Q: The target is a DUF3572 domain-containing protein from Hyphomicrobiales.

Target sequence: MTTADETAIAVLGWLAGEPELLGRFLALTGTDPTRLRGAVGDPGFMAGLLDFVMDHEPTLLQFCEATGTRPEAVARAHAALSGFRGDTGSA

Starting minibinder: SNYSPENFTREERREMLEVVLIAVQRVRRYGLVEELSLERAEGIASKFETEEQREKVSELFERKFEKGELSDEEFFDELERLLREEIERLS

Predicted starting complex, target first:
């Protein structure tokens, strides 16, 4: 069983080996290396990694196939981490 | 598309490699070396500018994952070194 943090880091490691998706993630999140270095220990950033794959079903499935991760495990990790971003309102 | 490695400016390439280095450091910290398996090698190597550097990256992954010649520590030490050298060259 992978912890929610481990699932988020698996997304980051997967993105590092993707030729195009890494740049898309950085562009969508407004992330540069300086912000990333300070953010990777932050639960909000970790949730953002999971947001990226969860917000686009083909991307989620590509991640899951590439890493052997089940989509429901990604959903559980996302739910576990989403409470730390300061967005406490119901959806 | 816009984020394909063949289309990177020098600054974009350096920024992408800095992000890859941070990702590698987190994967290392969490003990998730399998997320950088041989399937990731081409994508990571493609972010290096020269054929010589791309070959070094590919050979490193082959030594680790096909030949079993490297410990996890040796692999990560060398991968981080290659990333830092390329980032500096592009600075």
């Amino acid at each position: 069983m992978t912890t929610a943090d481990e699932t988020a880091i698996a997304v980051l490691g997967w993105l590092a080996g993707e030729p195009e998706l890494l740049g898309r993630f950085l562009a969508l999140t407004g992330t540069d290396p300086t912000r990333l270095r300070g953010a990777v220990g932050d639960p909000g950033f970790m949730a953002g990694l999971l947001d990226f794959v969860m917000d686009h079903e083909p991307t989620l499935l590509q991640f899951c196939e590439a890493t052997g991760t089940r989509p429901e495990a990604v959903a559980r990790a996302h739910a576990a981490l989403s409470g730390f971003r300061g967005d406490t309102g119901s959806a | 598309s816009n984020y394909s490695p063949e289309n990177f400016t020098r600054e974009e390439r350096r920024e992408m490699l800095e992000v890859v280095l941070i990702a590698v450091q987190r994967v290392r910290r969490y003990g998730l070396v399998e997320e950088l398996s041989l399937e990731r090698a081409e994508g990571i190597a493609s972010k290096f500018e020269t054929e010589e550097q791309r070959e070094k990256v590919s050979e490193l992954f082959e030594r680790k994952f096909e030949k079993g010649e490297l410990s996890d520590e040796e692999f990560f030490d060398e991968l981080e070194r290659l990333l830092r050298e390329e980032i500096e060259r592009l600075s």

A: Every structure and every effect on binding here comes from computation rather than experiment.

Q: The first mutant has G to H at position 43, in the binder's second helix, where glycine just grazes target G17. Is it expected to bind less well than the starting design?

A: Yes, it is predicted to bind far less well, so the start remains the parent. The mutant cannot be placed reliably on the target. Possibly the helix lies too close to leave room for a ring.

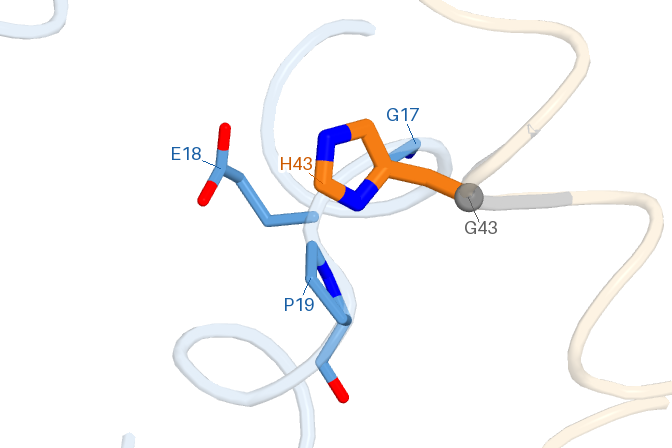
G to H at position 43, overlaid on the parent's pose, with the old residue gray, the new one orange and target G17, E18 and P19 blue. Each close-up shows one of several predicted models, with close polar atoms joined by dashes; some don't hold up in repeat predictions, and the text doesn't count them.

Q: Binder R26, in the first helix, rests against target I9, L12 and V40. What is the verdict on R to A at position 26: tighter, looser or the same?

A: Tighter, by prediction, and this mutant becomes the parent. Alanine keeps only the contact with I9, while binder Y30 trades target E6 for M46. A long, charged side chain probably suits this hydrophobic patch poorly.

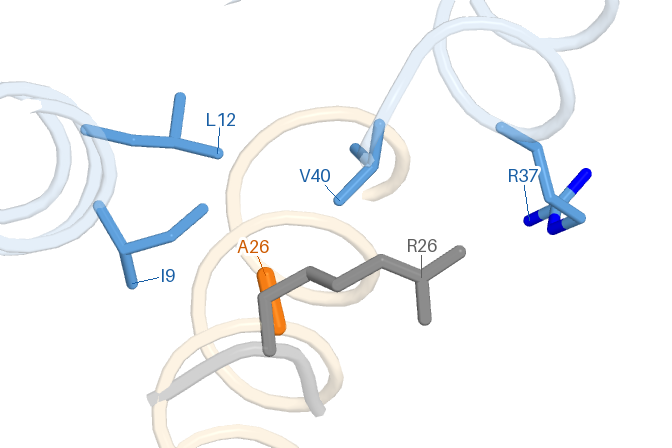
R to A at position 26, with target I9, L12, R37 and V40.

Q: In the same helix, E18 lies against target P33. After E to W at position 18, does the binder hold on more or less avidly?

A: Less avidly, the prediction suggests, so glutamate stays. Tryptophan only brushes target T34, and binder I22 also loses P33. The large ring seems unable to settle beside the proline.

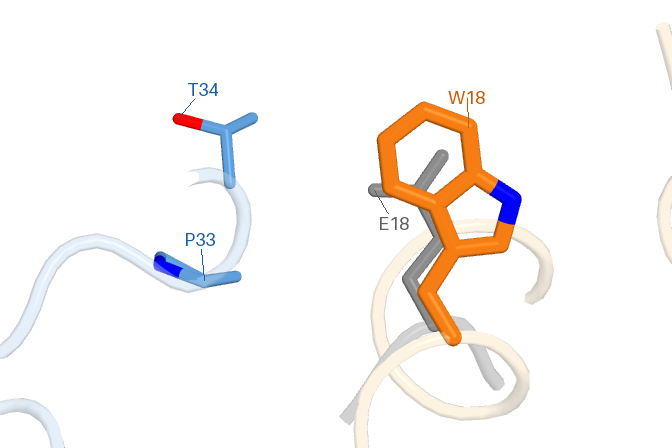
E to W at position 18, with target P33 and T34.

Q: Binder loop residue E35 touches target A10. Is the effect of E to K at position 35 on predicted affinity positive, negative or null?

A: Positive, as computed, and the substitution is carried forward. Lysine keeps A10 and reaches target T67, hydrogen bonding to its backbone. Binder R40 gains a salt bridge with target E18 and hydrogen bonds to the backbone of target W14 and G17, though binder Y30 loses M46. The new polar contacts may explain the gain.

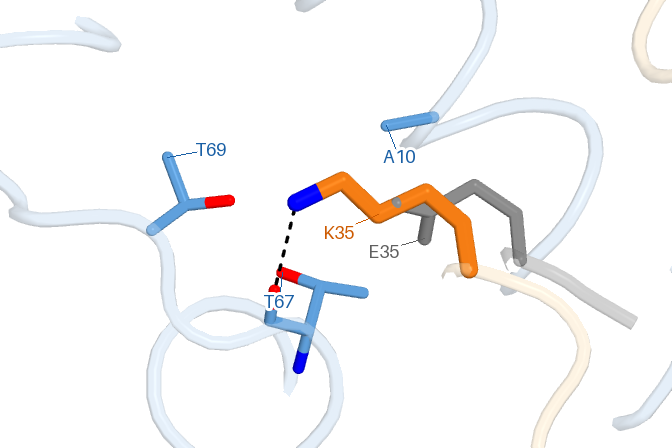
E to K at position 35, with target A10, T67 and T69.

Q: S4, in the binder's opening loop, hydrogen bonds to target E20. Suppose I say S to A at position 4 would impair recognition. True?

A: Not true; predicted recognition stays steady, and the parent is kept. Alanine still touches E20 without the hydrogen bond, which suggests that bond contributes little.

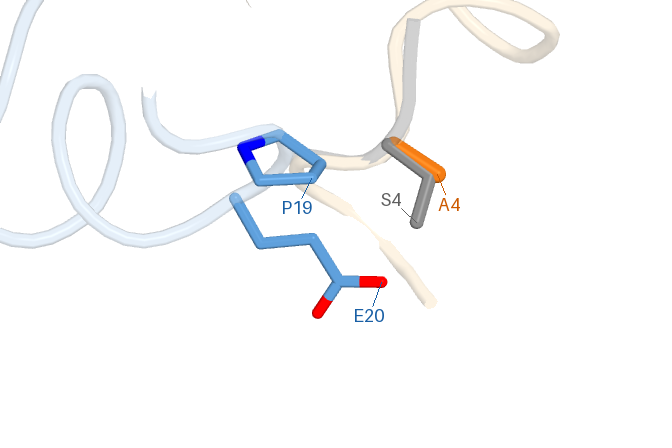
S to A at position 4, with target P19 and E20.

Q: I44, in the binder's second helix, skims target A16 and G17. I'm worried I to L at position 44 might wreck binding. Should I be?

A: No, it is predicted to leave binding alone, and isoleucine stays. Leucine skims the same residues, so the difference in branching probably goes unfelt.

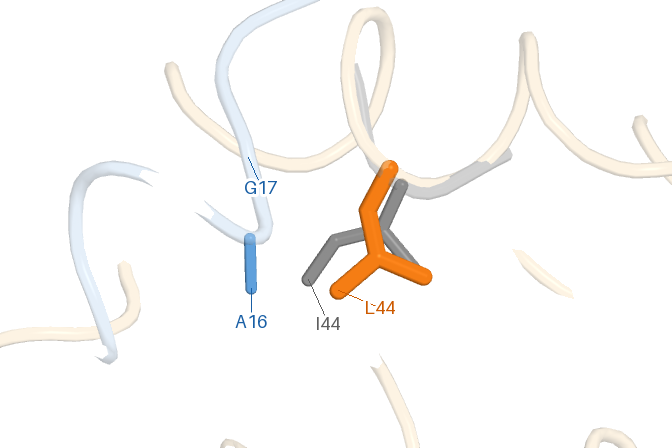
I to L at position 44, with target A16 and G17.

Q: A23, in the binder's first helix, sits against target L12. Is the mutant with A to V at position 23 expected to bind less well than the parent?

A: Yes, predicted binding is weaker, and the parent stands. Valine touches target A16 as well as L12, but binder V20 loses A16, binder A26 loses target I9, and binder R40 loses its bond to target G17. The added bulk may prop the helix away.

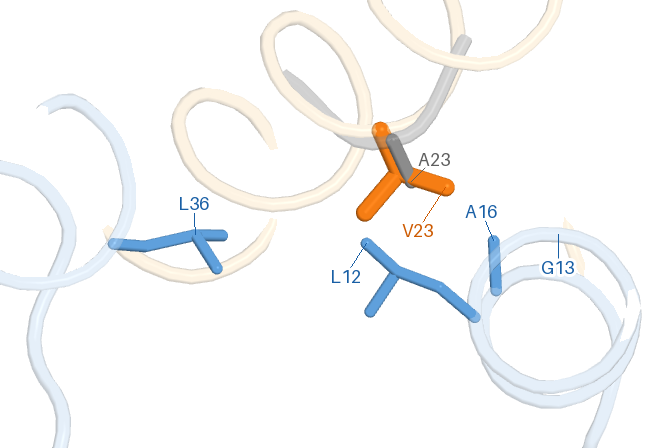
A to V at position 23, with target L12, G13, A16 and L36.

Q: Farther along that helix, Y30 covers target M1, D5 and I9. Tighter, looser or the same for Y to S at position 30?

A: Looser, as modelled, so tyrosine remains. Serine retains only M1 and is presumably too short to replace the ring's packing against D5 and I9.

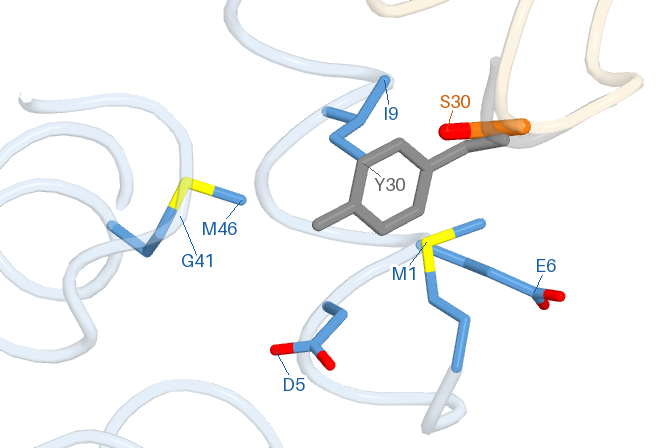
Y to S at position 30, with target residues including M1, D5, E6 and I9.

Q: I22, also in the binder's first helix, nestles against target P33, L36 and R37. After I to K at position 22, is binding more or less avid?

A: Far less avid, by prediction, and the mutant is dropped. Lysine hardly reaches L36, and binder V19 loses P33. A positive charge likely fits badly on this nonpolar surface, especially beside an arginine.

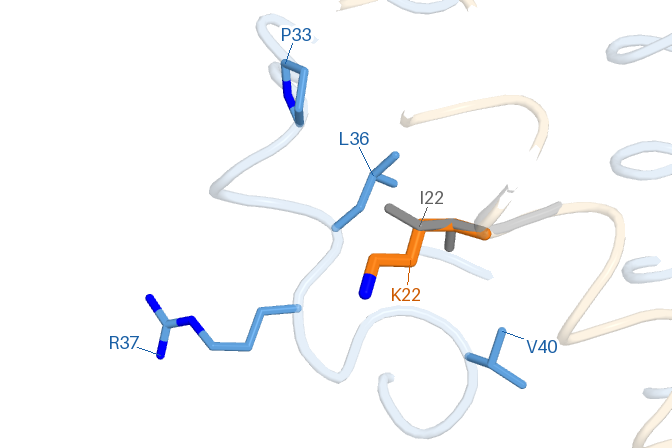
I to K at position 22, with target P33, L36, R37 and V40.

Q: Nearby, binder V20 contacts target A16. Is the effect of V to A at position 20 positive, negative or null?

A: Strongly negative for predicted affinity, so valine stays. Alanine makes no lasting contact, and the binder's opening loop rearranges: Y3 exchanges target R24 and A27 for P19, and S4 loses its bond to target E20. Valine apparently fills a space that helps seat the binder.

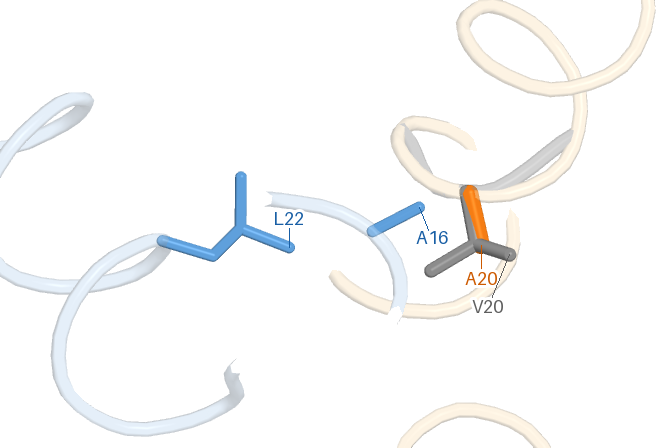
V to A at position 20, with target A16 and L22.

Q: Back to binder A23, against target L12. A to W at position 23 would impair recognition: true?

A: True, recognition is expected to suffer severely, and the parent is unchanged. Tryptophan contacts target I9, L12 and G13, but the binder shifts, and its Y3 leaves target E20, G23 and R24. As with valine, there seems to be too little room.

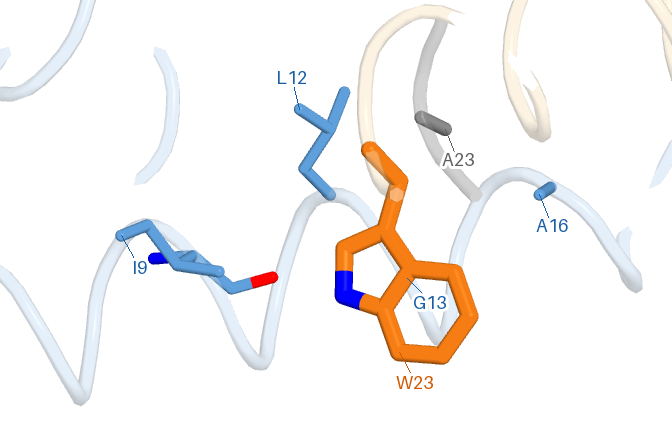
A to W at position 23, with target I9, L12, G13 and A16.

Q: R29, in the binder's first helix, has no consistent target contact. Should I worry about reversing its charge with R to E at position 29?

A: No, computed binding is about the same, and arginine is retained. Glutamate only grazes target M1, so this position probably lies too far out for its charge to matter.

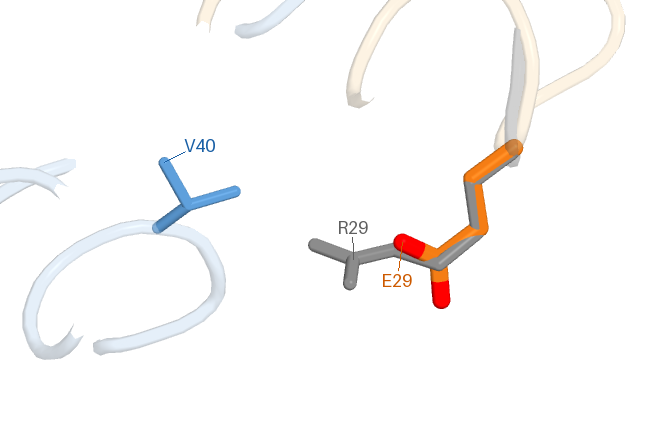
R to E at position 29, with target V40.

Q: Binder S4 still hydrogen bonds to target E20. Is the mutant with S to H at position 4 expected to bind less well than the parent?

A: No, its predicted binding is comparable, and serine stays. Histidine finds no stable partner. The backbone of binder N2 bonds to E20 instead, while binder Y3 gives up target G23, R24 and A27 for P19. This loop appears to have more than one acceptable arrangement.

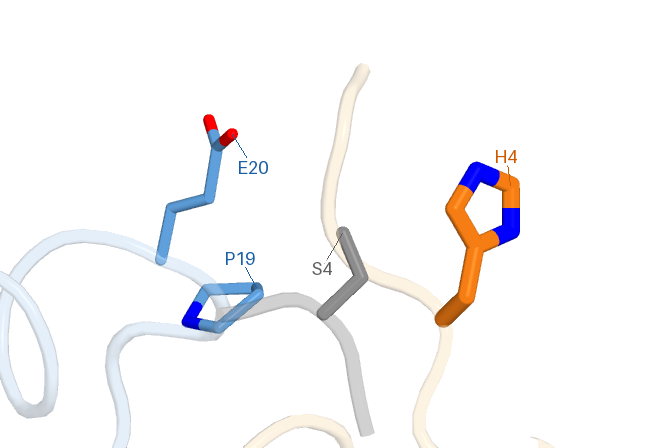
S to H at position 4, with target P19 and E20.

Q: K47, in the binder's second helix, hydrogen bonds to the backbone of target A16 and E18. Your verdict on K to Y at position 47?

A: Tighter binding is predicted, making this the new parent. Tyrosine keeps a bond to the A16 backbone and lies against target P19. Binder R40 adds packing with target E18, while binder M16 loses target G23. The likely advantage is a side chain that can both donate a hydrogen bond and offer a ring to the proline.

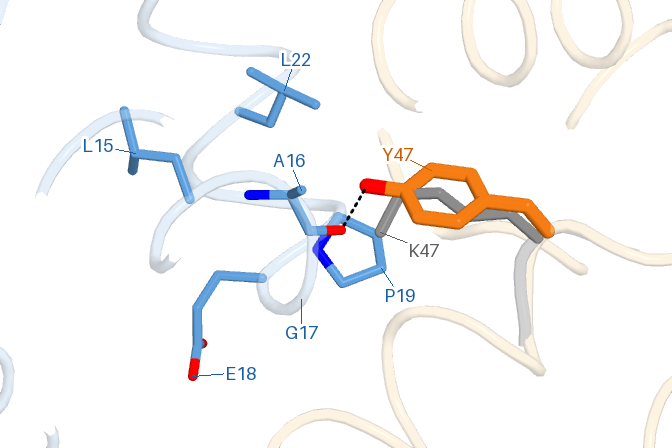
K to Y at position 47, with target residues including A16, E18 and P19.

Q: Binder I22 again, against target P33, L36 and R37. After I to V at position 22, is binding more or less avid?

A: Apparently neither; modelled binding looks unchanged, and isoleucine remains. Valine loses P33 but holds L36 and R37, and binder A26 picks up target V40. Considering the lysine mutant, nonpolar character seems to matter more here than exact size.

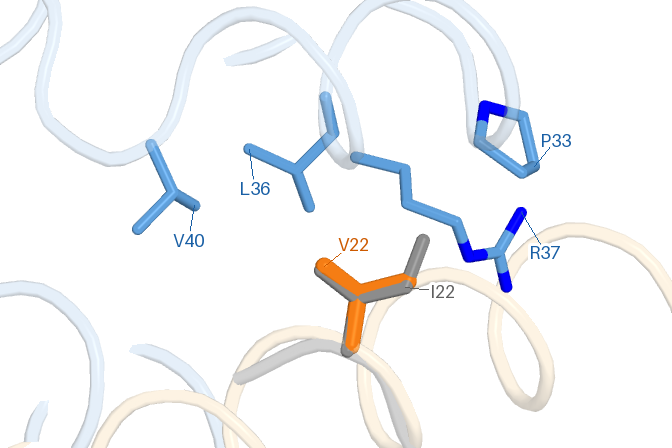
I to V at position 22, with target P33, L36, R37 and V40.

Q: In the parent carrying Y47, binder A23 still meets target L12. Is A to W at position 23 positive, negative or null in this setting?

A: Strongly negative for computed affinity, so alanine stays. Tryptophan touches target L12, G13 and A16. Binder E18 gains a salt bridge with target R37, but binder M16, V19 and I22 lose target L26, L36 and P33, respectively. The ring probably pries the helix from its hydrophobic bed.

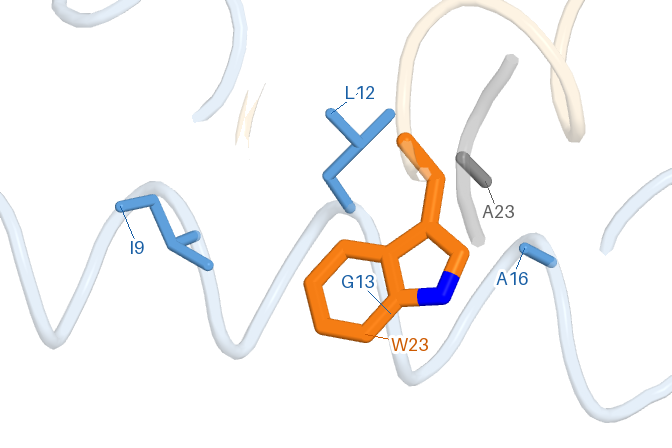
A to W at position 23 in the Y47 parent, with target I9, L12, G13 and A16.

Q: Binder Y30 now rests on target D5 and I9. Is it true that Y to F at position 30 would impair recognition?

A: Not true; recognition is predicted to hold steady, and the parent stands. Phenylalanine keeps those contacts and adds target M1. Alongside the serine mutant, this suggests that the ring matters and the hydroxyl is dispensable.

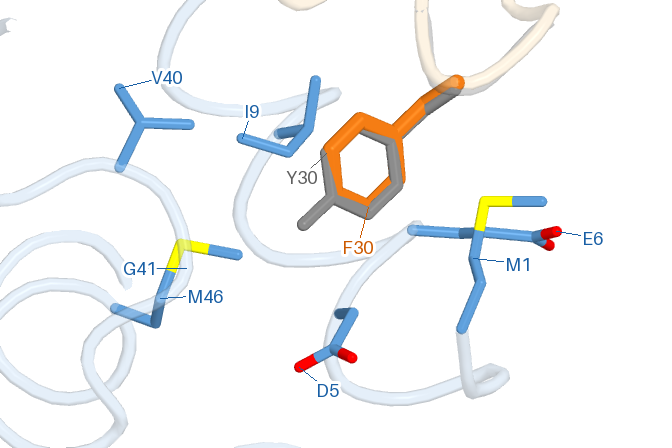
Y to F at position 30, with target residues including M1, D5 and I9.

Q: Binder loop residue K35 touches target A10 and bonds to the backbone of target T67. I'm worried K to I at position 35 might spoil binding. Should I be?

A: No, expected binding is about the same, and lysine is kept. Isoleucine loses the hydrogen bond but contacts target A10, G13, W14 and T67. Broader packing may compensate, so a positive charge does not appear essential.

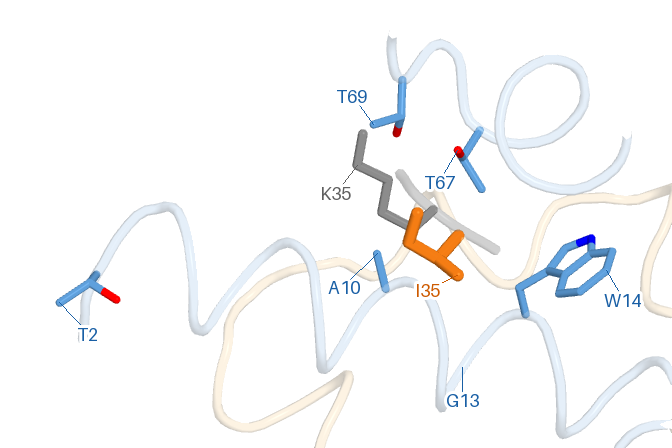
K to I at position 35, with target residues including A10, G13, W14 and T67.

Q: Which design comes out best overall?

A: The one combining R to A at position 26, E to K at position 35 and K to Y at position 47. It is predicted to bind far better than the start, with a confidently modelled interface.

Its sequence: SNYSPENFTREERREMLEVVLIAVQAVRRYGLVEKLSLERAEGIASYFETEEQREKVSELFERKFEKGELSDEEFFDELERLLREEIERLS

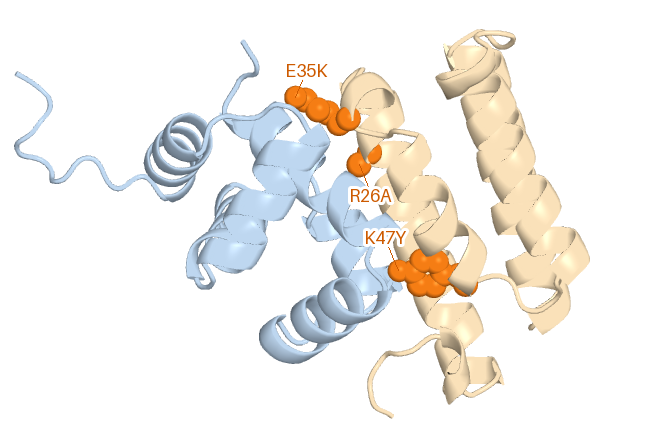
The whole final complex, with the target pale blue, the binder pale orange and the side chains that differ from the start as orange spheres.

Q: What does this target want from a binder?

A: The predictions favor a closely fitted, largely nonpolar face on the binder's first helix. That means valine at 20 against target A16, isoleucine or valine at 22 against target L36 and R37, alanine at 23 and 26 against target L12 and I9, and an aromatic ring at 30. Binder M16 and V19 also sit in this face, though no mutant tests them.

Elsewhere on the binder, they favor lysine or isoleucine over glutamate at 35, glycine over histidine at 43, and tyrosine at 47 beside target P19, with the untested R40 pairing with target E18. Binder positions 4, 29 and 44 tolerate the substitutions tried. The predictions argue against extra bulk at 23, tryptophan at 18, long positively charged side chains at 22 or 26, and cutting 20 or 30 down to a small residue.